User: What surface of UPF0122 protein Selsp_1448 does this 83-residue minibinder cover?

Target: MLERLFHLAELFDMYGMLLTEKQRRCLELHLFGDFSLAEVGEAVGVSRQAAYDIIHRSEQALEGYEEKLGLLRRLAKEHEELAAIGEAIRKLRTEENDAAIEAVLQRISRLLGAQREVQHDF

Starting binder: SGYGPKDVILLRDYLRAKAGQITPPLMRFLIVIVKQMVHSMDSLEDRVDFLRMVKEENPELLAHVRKKYADDPIMREALAGVN

Modelled complex:
Amino acid sequence: MLERLFHLAELFDMYGMLLTEKQRRCLELHLFGDFSLAEVGEAVGVSRQAAYDIIHRSEQALEGYEEKLGLLRRLAKEHEELAAIGEAIRKLRTEENDAAIEAVLQRISRLLGAQREVQHDF
Amino acid sequence: SGYGPKDVILLRDYLRAKAGQITPPLMRFLIVIVKQMVHSMDSLEDRVDFLRMVKEENPELLAHVRKKYADDPIMREALAGVN
């Protein structure tokens, strides 16, 4: 299911550094490299079944990190709040405060972009 | 290879919700998903319509797809139909 894949990709982006090197490599090849389980196994020197087991345990580990730490949920909530603040500030714009409102909106926009990695456009 | 019409809607909604929040690793993931979805479709018309939606929702993603899959015949044909 595509929703599951989106969720795993976000978990990997958030917590991938906490996985072992082999776990990270297997999951990276499968999710981001379009490798079948057999191809993952060949690339890392294990059987297809072992590759499946490694990937499955890696997925469970990522879910466990989010369950304990909640960082993905927290960032999503912060994004929602910053967006709402930006919308509210936009409604306060007048000719007298336009430059000040624009400066605040630009800061909010940068924070919304910065909730992800600094190099979003590359 | 089990993508269907609901997955097109799911991707569209995901791209809208994530505007401005896509990290480089997530971008790499989405590039692969777009290619897989195009390959799963039956007709050039469906492929072009899908890629037009991708361009509308995230022009940067479409640009990366063009670059990565320049040598994929199916992708090249479909992308040629997208302005």
């Amino acid at each position: 299911m595509l929703e599951r894949l989106f969720h795993l990709a976000e978990l990997f982006d958030m917590y991938g550094m906490l996985l072992t090197e082999k776990q990270r490599r297997c999951l990276e090849l499968h999710l981001f490299g379009d490798f079948s389980l057999a191809e993952v196994g060949e690339a890392v020197g294990v059987s297809r079944q072992a590759a499946y087991d490694i990937i499955h345990r890696s997925e469970q580990a990522l879910e466990g990190y989010e369950e304990k730490l909640g960082l993905l949920r927290r960032l999503a909530k912060e994004h929602e709040e910053l967006a709402a603040i930006g919308e509210a500030i936009r409604k306060l714009r007048t000719e007298e405060n336009d430059a000040a409102i624009e400066a605040v909106l630009q800061r909010i926009s940068r924070l919304l972009g910065a909730q992800r990695e600094v190099q979003h456009d590359f | 290879s089990g993508y269907g019409p609901k997955d097109v809607i799911l991707l569209r909604d995901y791209l809208r919700a994530k505007a401005g929040q896509i990290t480089p690793p997530l971008m790499r993931f989405l590039i692969v998903i777009v290619k897989q979805m195009v390959h799963s479709m039956d007709s050039l018309e469906d492929r072009v319509d899908f890629l037009r939606m991708v361009k509308e929702e995230n022009p940067e993603l479409l640009a990366h797809v063009r670059k990565k899959y320049a040598d994929d015949p199916i992708m090249r044909e479909a992308l040629a139909g997208v302005n």

Expert: Its first two helices cover a hydrophobic patch formed by target Leu2, Leu5, Phe6, Ala9 and Phe32, bordered by acidic Glu3, Glu10, Asp13 and Asp34. Every structure and binding outcome here comes from prediction, with nothing measured. Each trial modifies the parent sequence, meaning the best design so far.

User: Binder Leu26 in helix 2 rests against target Ala9 and Glu10, and binder Ile33 against target Leu2. What does L26I/I33K/D71N do, with its third replacement in a noncontacting loop?

Expert: It ranks far lower, and no reliable binding arrangement emerges. Putting charged lysine against a hydrophobic patch is a plausible cause, although the replacements are not separated.

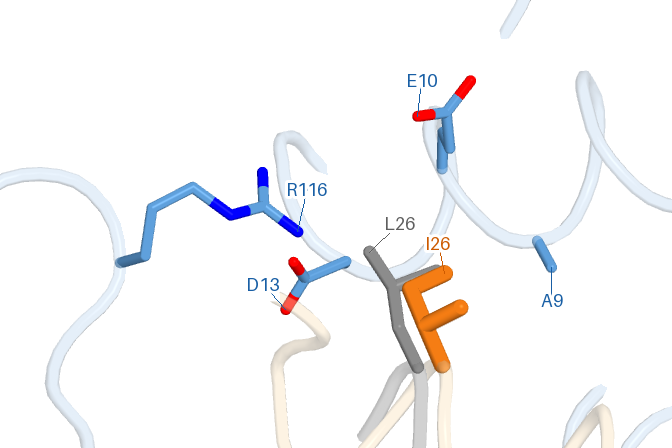
L26I is shown with the old side chain gray, the new one orange, and target Ala9, Glu10, Asp13 and Arg116 blue. Only one of the repeated predictions is pictured each time, with dashes for its possible hydrogen bonds; some don't hold up in repeat predictions, and the text doesn't count them.

User: And Q21S/T23V/P24K? Binder loop residues Gln21 and Thr23 hydrogen-bond to target His79 and Asp13 respectively, while binder Pro24 grazes target Gln119.

Expert: This is expected to be a weaker binder. Both hydrogen bonds disappear, as does one from binder Tyr14 to target Glu10, and the lysine finds no partner. Serine is probably too short, and valine lacks threonine's hydroxyl.

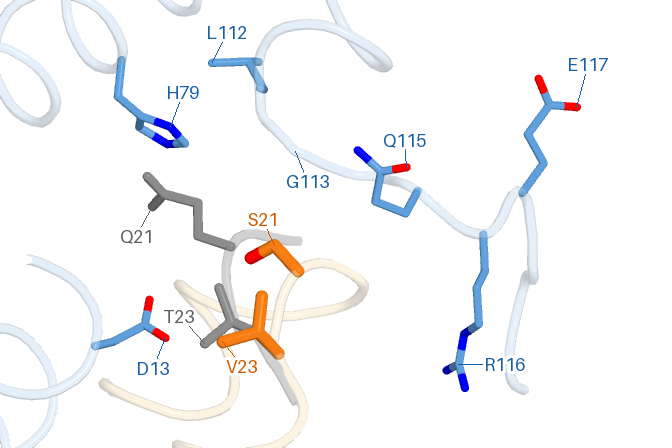
T23V and Q21S are shown with target residues including Asp13, His79 and Arg116.

User: L26Y/F29W/E60D changes binder Leu26, noncontacting Glu60, and Phe29, which lies against target Leu5, Phe6, Ala9 and Phe32. How does it fare?

Expert: It is predicted to be severely damaging. The binder cannot be placed with confidence, perhaps because two enlarged side chains crowd the same face of helix 2.

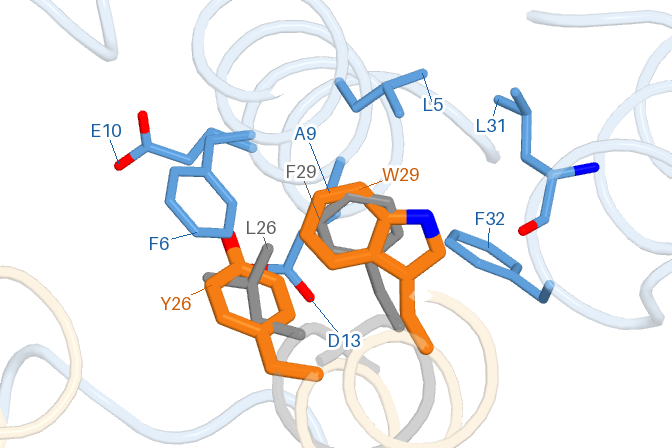
F29W and L26Y appear beside target Leu5, Phe6, Ala9, Glu10 and Phe32.

User: What about A17E/P25T? Binder Ala17 has no steady contact, and Pro25, early in helix 2, touches target Asp13.

Expert: It ranks higher and becomes the parent sequence. Binder Thr25 hydrogen-bonds to target Asp13 and nestles against Phe12 and Phe32, whereas binder Glu17 only brushes target His79. Threonine's hydroxyl and methyl seem suited to this boundary between acidic and aromatic surface, though either replacement could contribute.

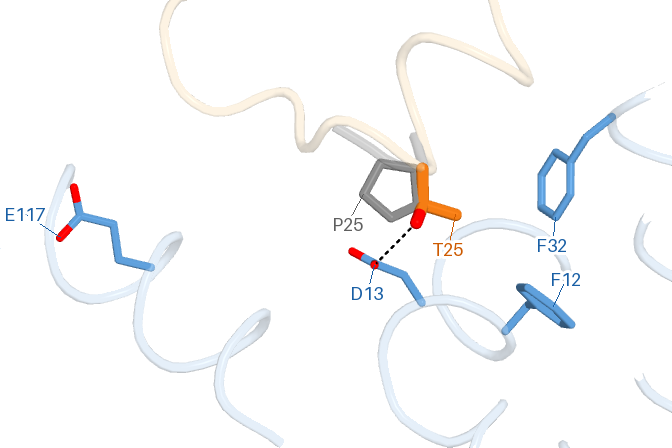
P25T is shown with target Phe12, Asp13, Phe32 and Glu117.

User: In binder helix 1, Leu11 and Tyr14 touch target Phe6, and the tyrosine hydrogen-bonds to target Glu10. What follows from L11H/Y14R?

Expert: The design ranks far lower, without a dependable modelled complex. Arginine might complement the glutamate, but surrounding target Phe6 with more polar side chains probably costs more.

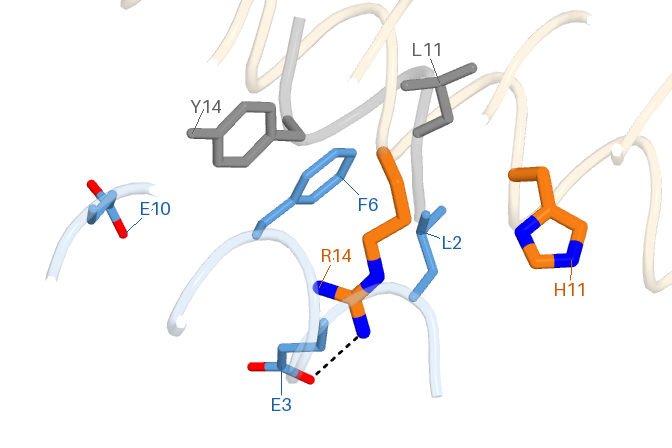
Y14R and L11H appear with target Leu2, Glu3, Phe6 and Glu10.

User: How about K6A/F29L/M37F? Binder Phe29 sits on the hydrophobic patch, while Lys6 in helix 1 and Met37 in helix 2 lack steady contacts.

Expert: It is expected to be a stronger binder, and all three replacements carry forward. Binder Leu29 retains target Leu5, Phe6 and Phe32, binder Phe37 and Tyr3 reach target Leu2, and binder Tyr69 hydrogen-bonds to target Asp34. Better coverage of Leu2 may outweigh the loss of binder Leu11's contact with target Phe6 and binder Tyr14's bond to target Glu10.

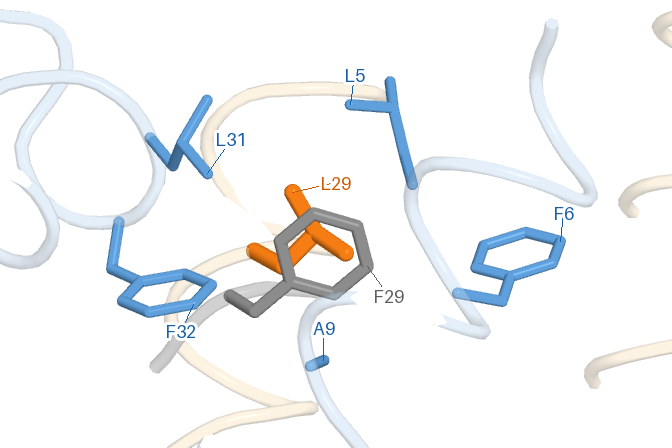
F29L is shown among target Leu5, Phe6, Ala9, Leu31 and Phe32.

User: H64R/Y69F/G81E alters that bonding tyrosine in helix 4, plus two binder positions without steady contacts. What happens?

Expert: It ranks lower. Binder Phe69 has no hydroxyl and loses target Asp34, which may explain the decline, even though binder Gln21 and Gln36 gain hydrogen bonds.

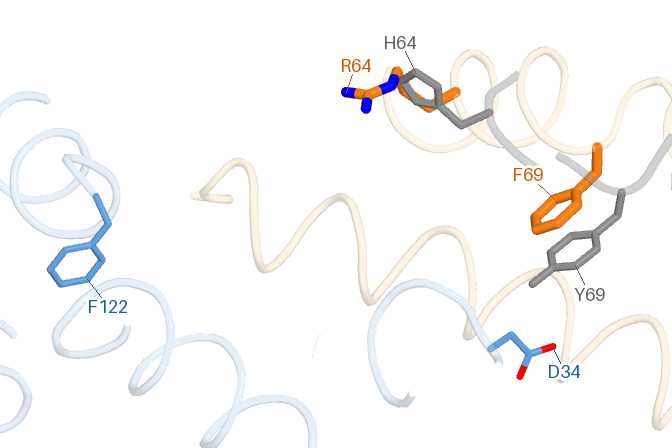
Y69F and H64R appear with target Asp34 and Phe122.

User: Binder Gln21 now skims target His79 and Arg116, and binder Leu29 occupies the hydrophobic patch. What does Q21Y/L29F give?

Expert: A weaker binder is expected. Binder Tyr21 meets target His79 and Leu112, and binder Phe29 adds target Ala9, but binder Leu10, Thr25 and Leu30 each lose a contact. The larger ring at position 29 may displace its neighbours, though the tyrosine could also be responsible.

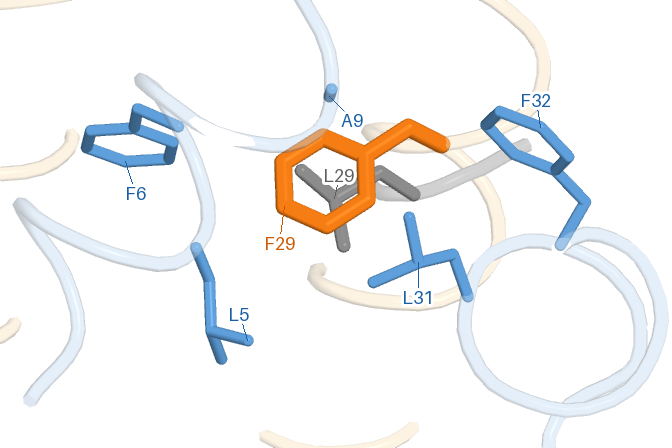
L29F is shown with target Leu5, Phe6, Ala9, Leu31 and Phe32.

User: Consider D7L/V32R/H64I. Binder Asp7 grazes target Leu2, binder Val32 in helix 2 touches target Asp34, and binder His64 has no steady partner.

Expert: This ranks far lower. Binder Arg32 hydrogen-bonds to the backbone of target Phe32, binder Ile64 reaches target Phe122, and binder Leu7 makes no lasting contact. Packing is lost at binder Tyr3, Thr25 and Arg28, suggesting that the new contacts come with a poorer overall fit.

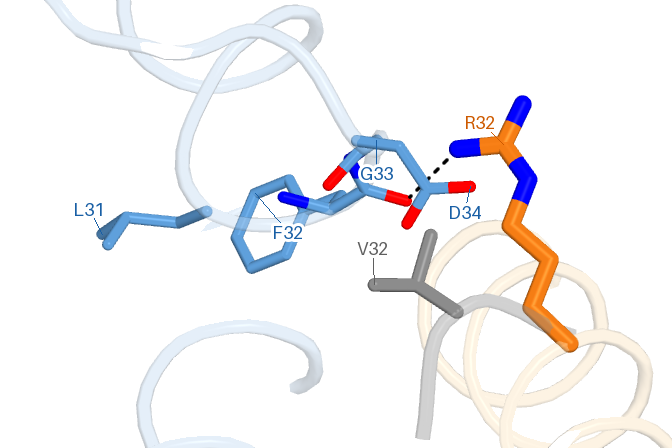
V32R appears beside target Leu31, Phe32, Gly33 and Asp34.

User: What of T25F/F37L/Y69R? Binder Thr25 and Tyr69 bond to target Asp13 and Asp34 respectively, and binder Phe37 covers target Leu2.

Expert: The combination is predicted to be very damaging, leaving no trustworthy arrangement to inspect. Phenylalanine cannot supply threonine's hydrogen bond and may be too bulky there, but the other replacements could matter too.

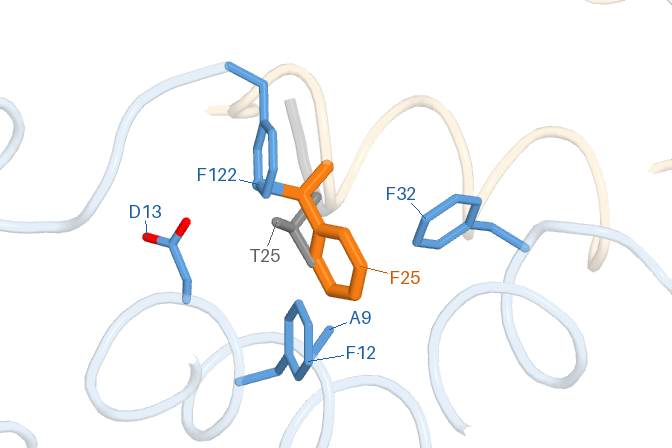
T25F is shown with target Ala9, Phe12, Asp13, Phe32 and Phe122.

User: And T25V/I33M? Besides its hydrogen bond, binder Thr25 touches target Ala9 and Phe32, while binder Ile33 contacts target Leu2 and Phe6.

Expert: It is expected to be a much weaker binder. Both new side chains still pack, but valine cannot bond to target Asp13, and binder Thr23 loses its bond there too. Since valine nearly matches threonine in shape, the hydroxyl looks important, although methionine may also disturb the fit.

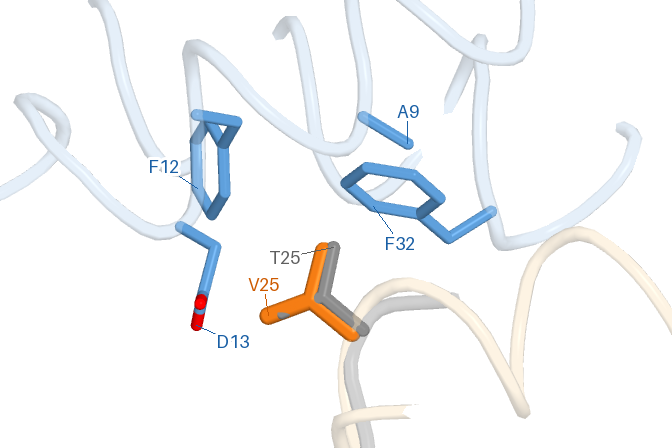
T25V appears with target Ala9, Phe12, Asp13 and Phe32.

User: Binder Tyr14 leans on target Phe6, binder Leu26 lightly touches target Phe6 and Ala9, and binder loop residue Ile22 has no steady contact. How does Y14L/I22D/L26I compare?

Expert: It ranks far below the parent sequence. Binder Leu14 and Ile26 both pack against target Phe6, binder Asp22 brushes target Arg116, and binder Arg28 gains a salt bridge to target Glu28. These contacts do not explain the drop.

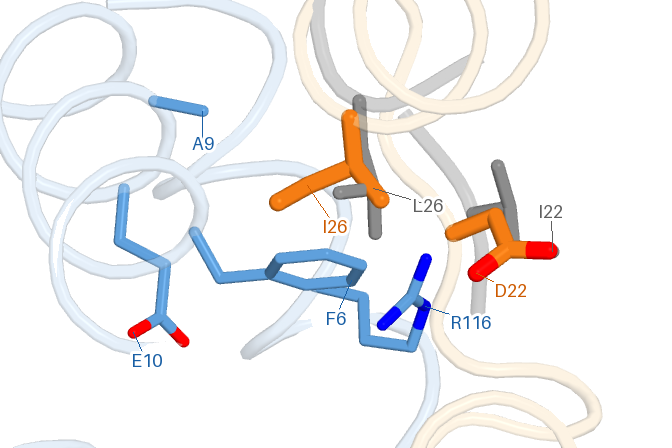
L26I and I22D are shown with target Phe6, Ala9, Glu10 and Arg116.

User: A19E/V65A/L79F changes a binder loop, helix 4 and helix 5, all at positions without steady target contacts. What is the result?

Expert: It is predicted to be advantageous and becomes the parent sequence. None of the new residues engages the target either, so direct contacts offer no explanation. An effect on the binder's own fold is possible.

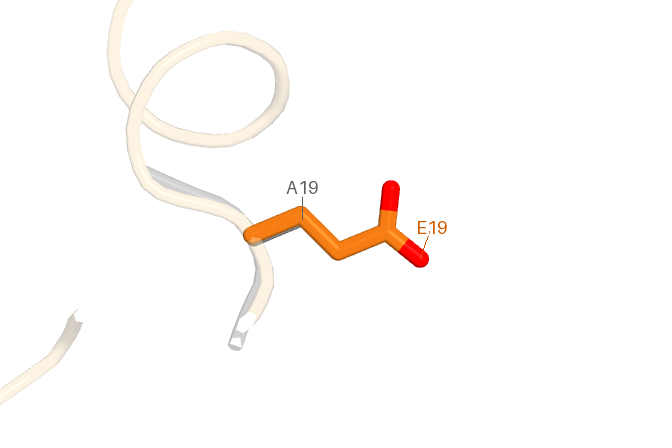
A19E is shown, with no target residue near enough to draw.

User: What does L10A/I33K/H64N do? Binder Leu10 touches target Leu2 and Glu3, binder Ile33 covers target Leu2 and Phe6, and binder His64 now meets target Phe122.

Expert: A much weaker binder is predicted. Binder Ala10 and Lys33 make only glancing contacts, and Asn64 leaves target Phe122. Shortening one hydrophobic side chain and charging another probably uncovers the patch, consistent with the earlier trial containing I33K.

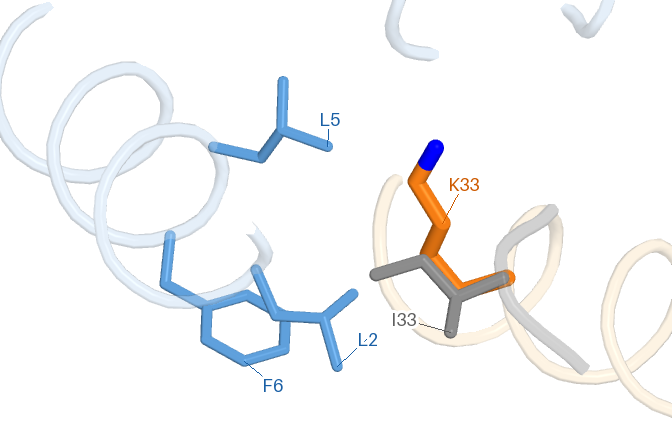
I33K appears beside target Leu2, Leu5 and Phe6.

User: In binder helix 2, Pro24 rests on target His120, and binder Arg28 on target Phe32 and Phe122. What about P24L/R28V?

Expert: It ranks far lower. Binder Leu24 merely skims the target's tail, binder Val28 keeps target Phe32 but misses Phe122, and binder Tyr69 loses its hydrogen bond. Arginine's reach and proline's rigidity may both help hold that tail.

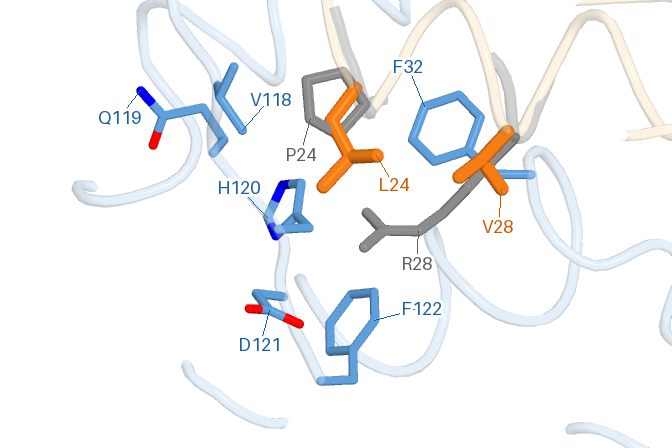
P24L and R28V are shown with target Phe32 and Val118 through Phe122.

User: And Q21Y/Q36R/Y69F? Binder Gln21 and Tyr69 hydrogen-bond to target His79 and Asp34 respectively, while binder Gln36 has no steady partner.

Expert: This is predicted to be damaging. Both bonds vanish, although binder Tyr21 lies against target His79 and binder Arg36 grazes target Asp34. Those contacts apparently cannot compensate, in keeping with the earlier trials containing Q21Y or Y69F.

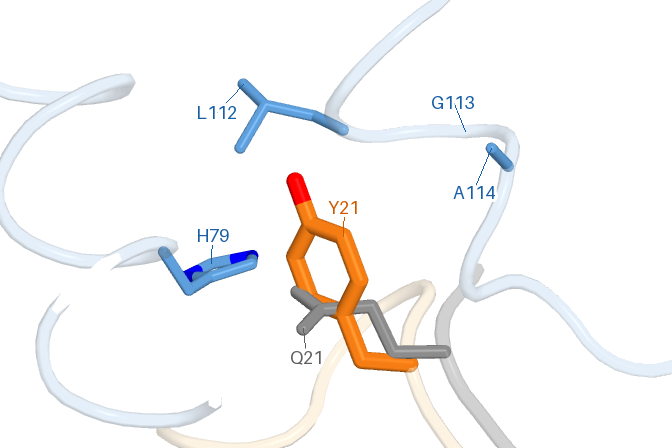
Q21Y appears with target His79, Leu112, Gly113 and Ala114.

User: Binder Leu10 and Phe37 both cover target Leu2, whereas binder Glu60 is off the interface. How does L10S/F37H/E60V fare?

Expert: It ranks much lower. Binder His37 still touches target Leu2, but binder Ser10 loses contact, and binder Lys18 loses its salt bridge to target Glu10. Like alanine, serine is probably too small for position 10.

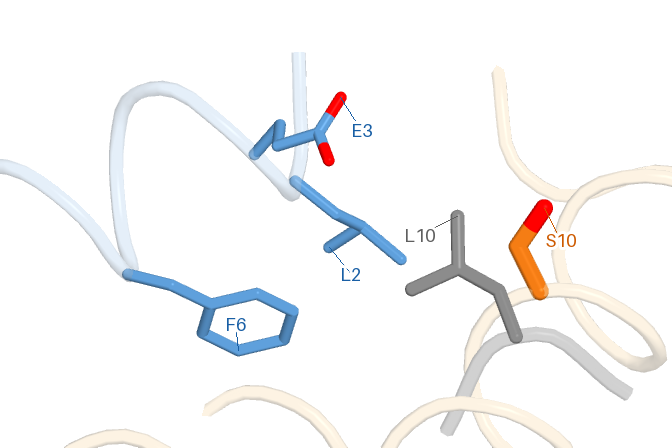
L10S is shown with target Leu2, Glu3 and Phe6.

User: What happens with L29V/I33Y/K68S? Binder Leu29 and Ile33 sit on the hydrophobic patch, and binder Lys68 in helix 4 touches target Phe122.

Expert: It is expected to be a far weaker binder. Binder Val29 keeps the same partners, but binder Tyr33 trades target Phe6 for Leu5, and binder Ser68 loses target Phe122. Binder Tyr3, Leu10 and Thr25 also lose some packing, suggesting that the altered shapes shift how the binder sits.

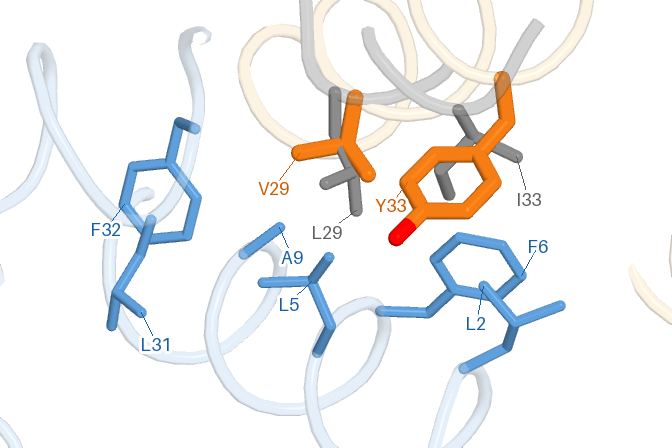
L29V and I33Y appear among target Leu2, Leu5, Phe6, Ala9, Leu31 and Phe32.

User: Which design ranks highest overall?

Expert: The one combining A17E/P25T, K6A/F29L/M37F and A19E/V65A/L79F. It ranks far above the start, and its interface is predicted with confidence.

Final binder: SGYGPADVILLRDYLREKEGQITPTLMRLLIVIVKQFVHSMDSLEDRVDFLRMVKEENPELLAHARKKYADDPIMREAFAGVN

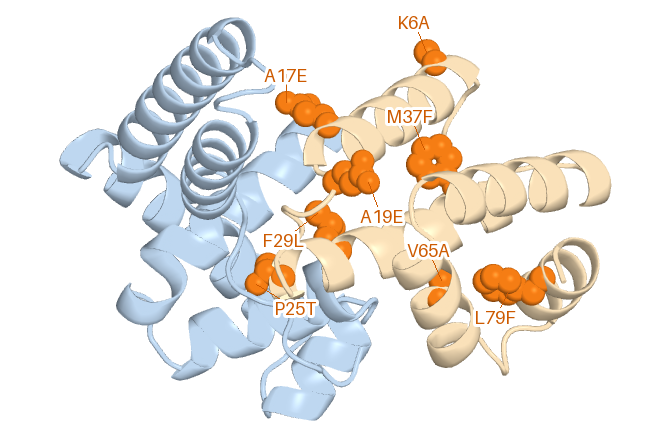
The whole complex shows the target pale blue, the binder pale orange, and side chains differing from the start as orange spheres.

User: What does this target want from a binder?

Expert: The predictions favor closely fitted hydrophobic side chains over target Leu2, Leu5, Phe6 and Phe32. Binder Leu29, Leu30, Ile33 and Phe37 supply them from helix 2, supported by Tyr3, Leu10 and Tyr14.

Around that patch, they favor hydrogen-bond donors and positive charges: binder Thr23 and Thr25 for target Asp13, binder Lys18 for target Glu10, binder Lys35 and Tyr69 for target Asp34, and binder Gln21 for target His79. At the target's tail, His120 rests against binder Pro24, and target Phe122 against binder Met27, Arg28, Ile31, His64 and Lys68.

Because replacements come in groups, individual preferences remain inferences. The predictions argue against small side chains at binder position 10, charge or extra bulk at 33, larger rings at 29, shortening Arg28, and removing the hydroxyls at 23, 25 and 69.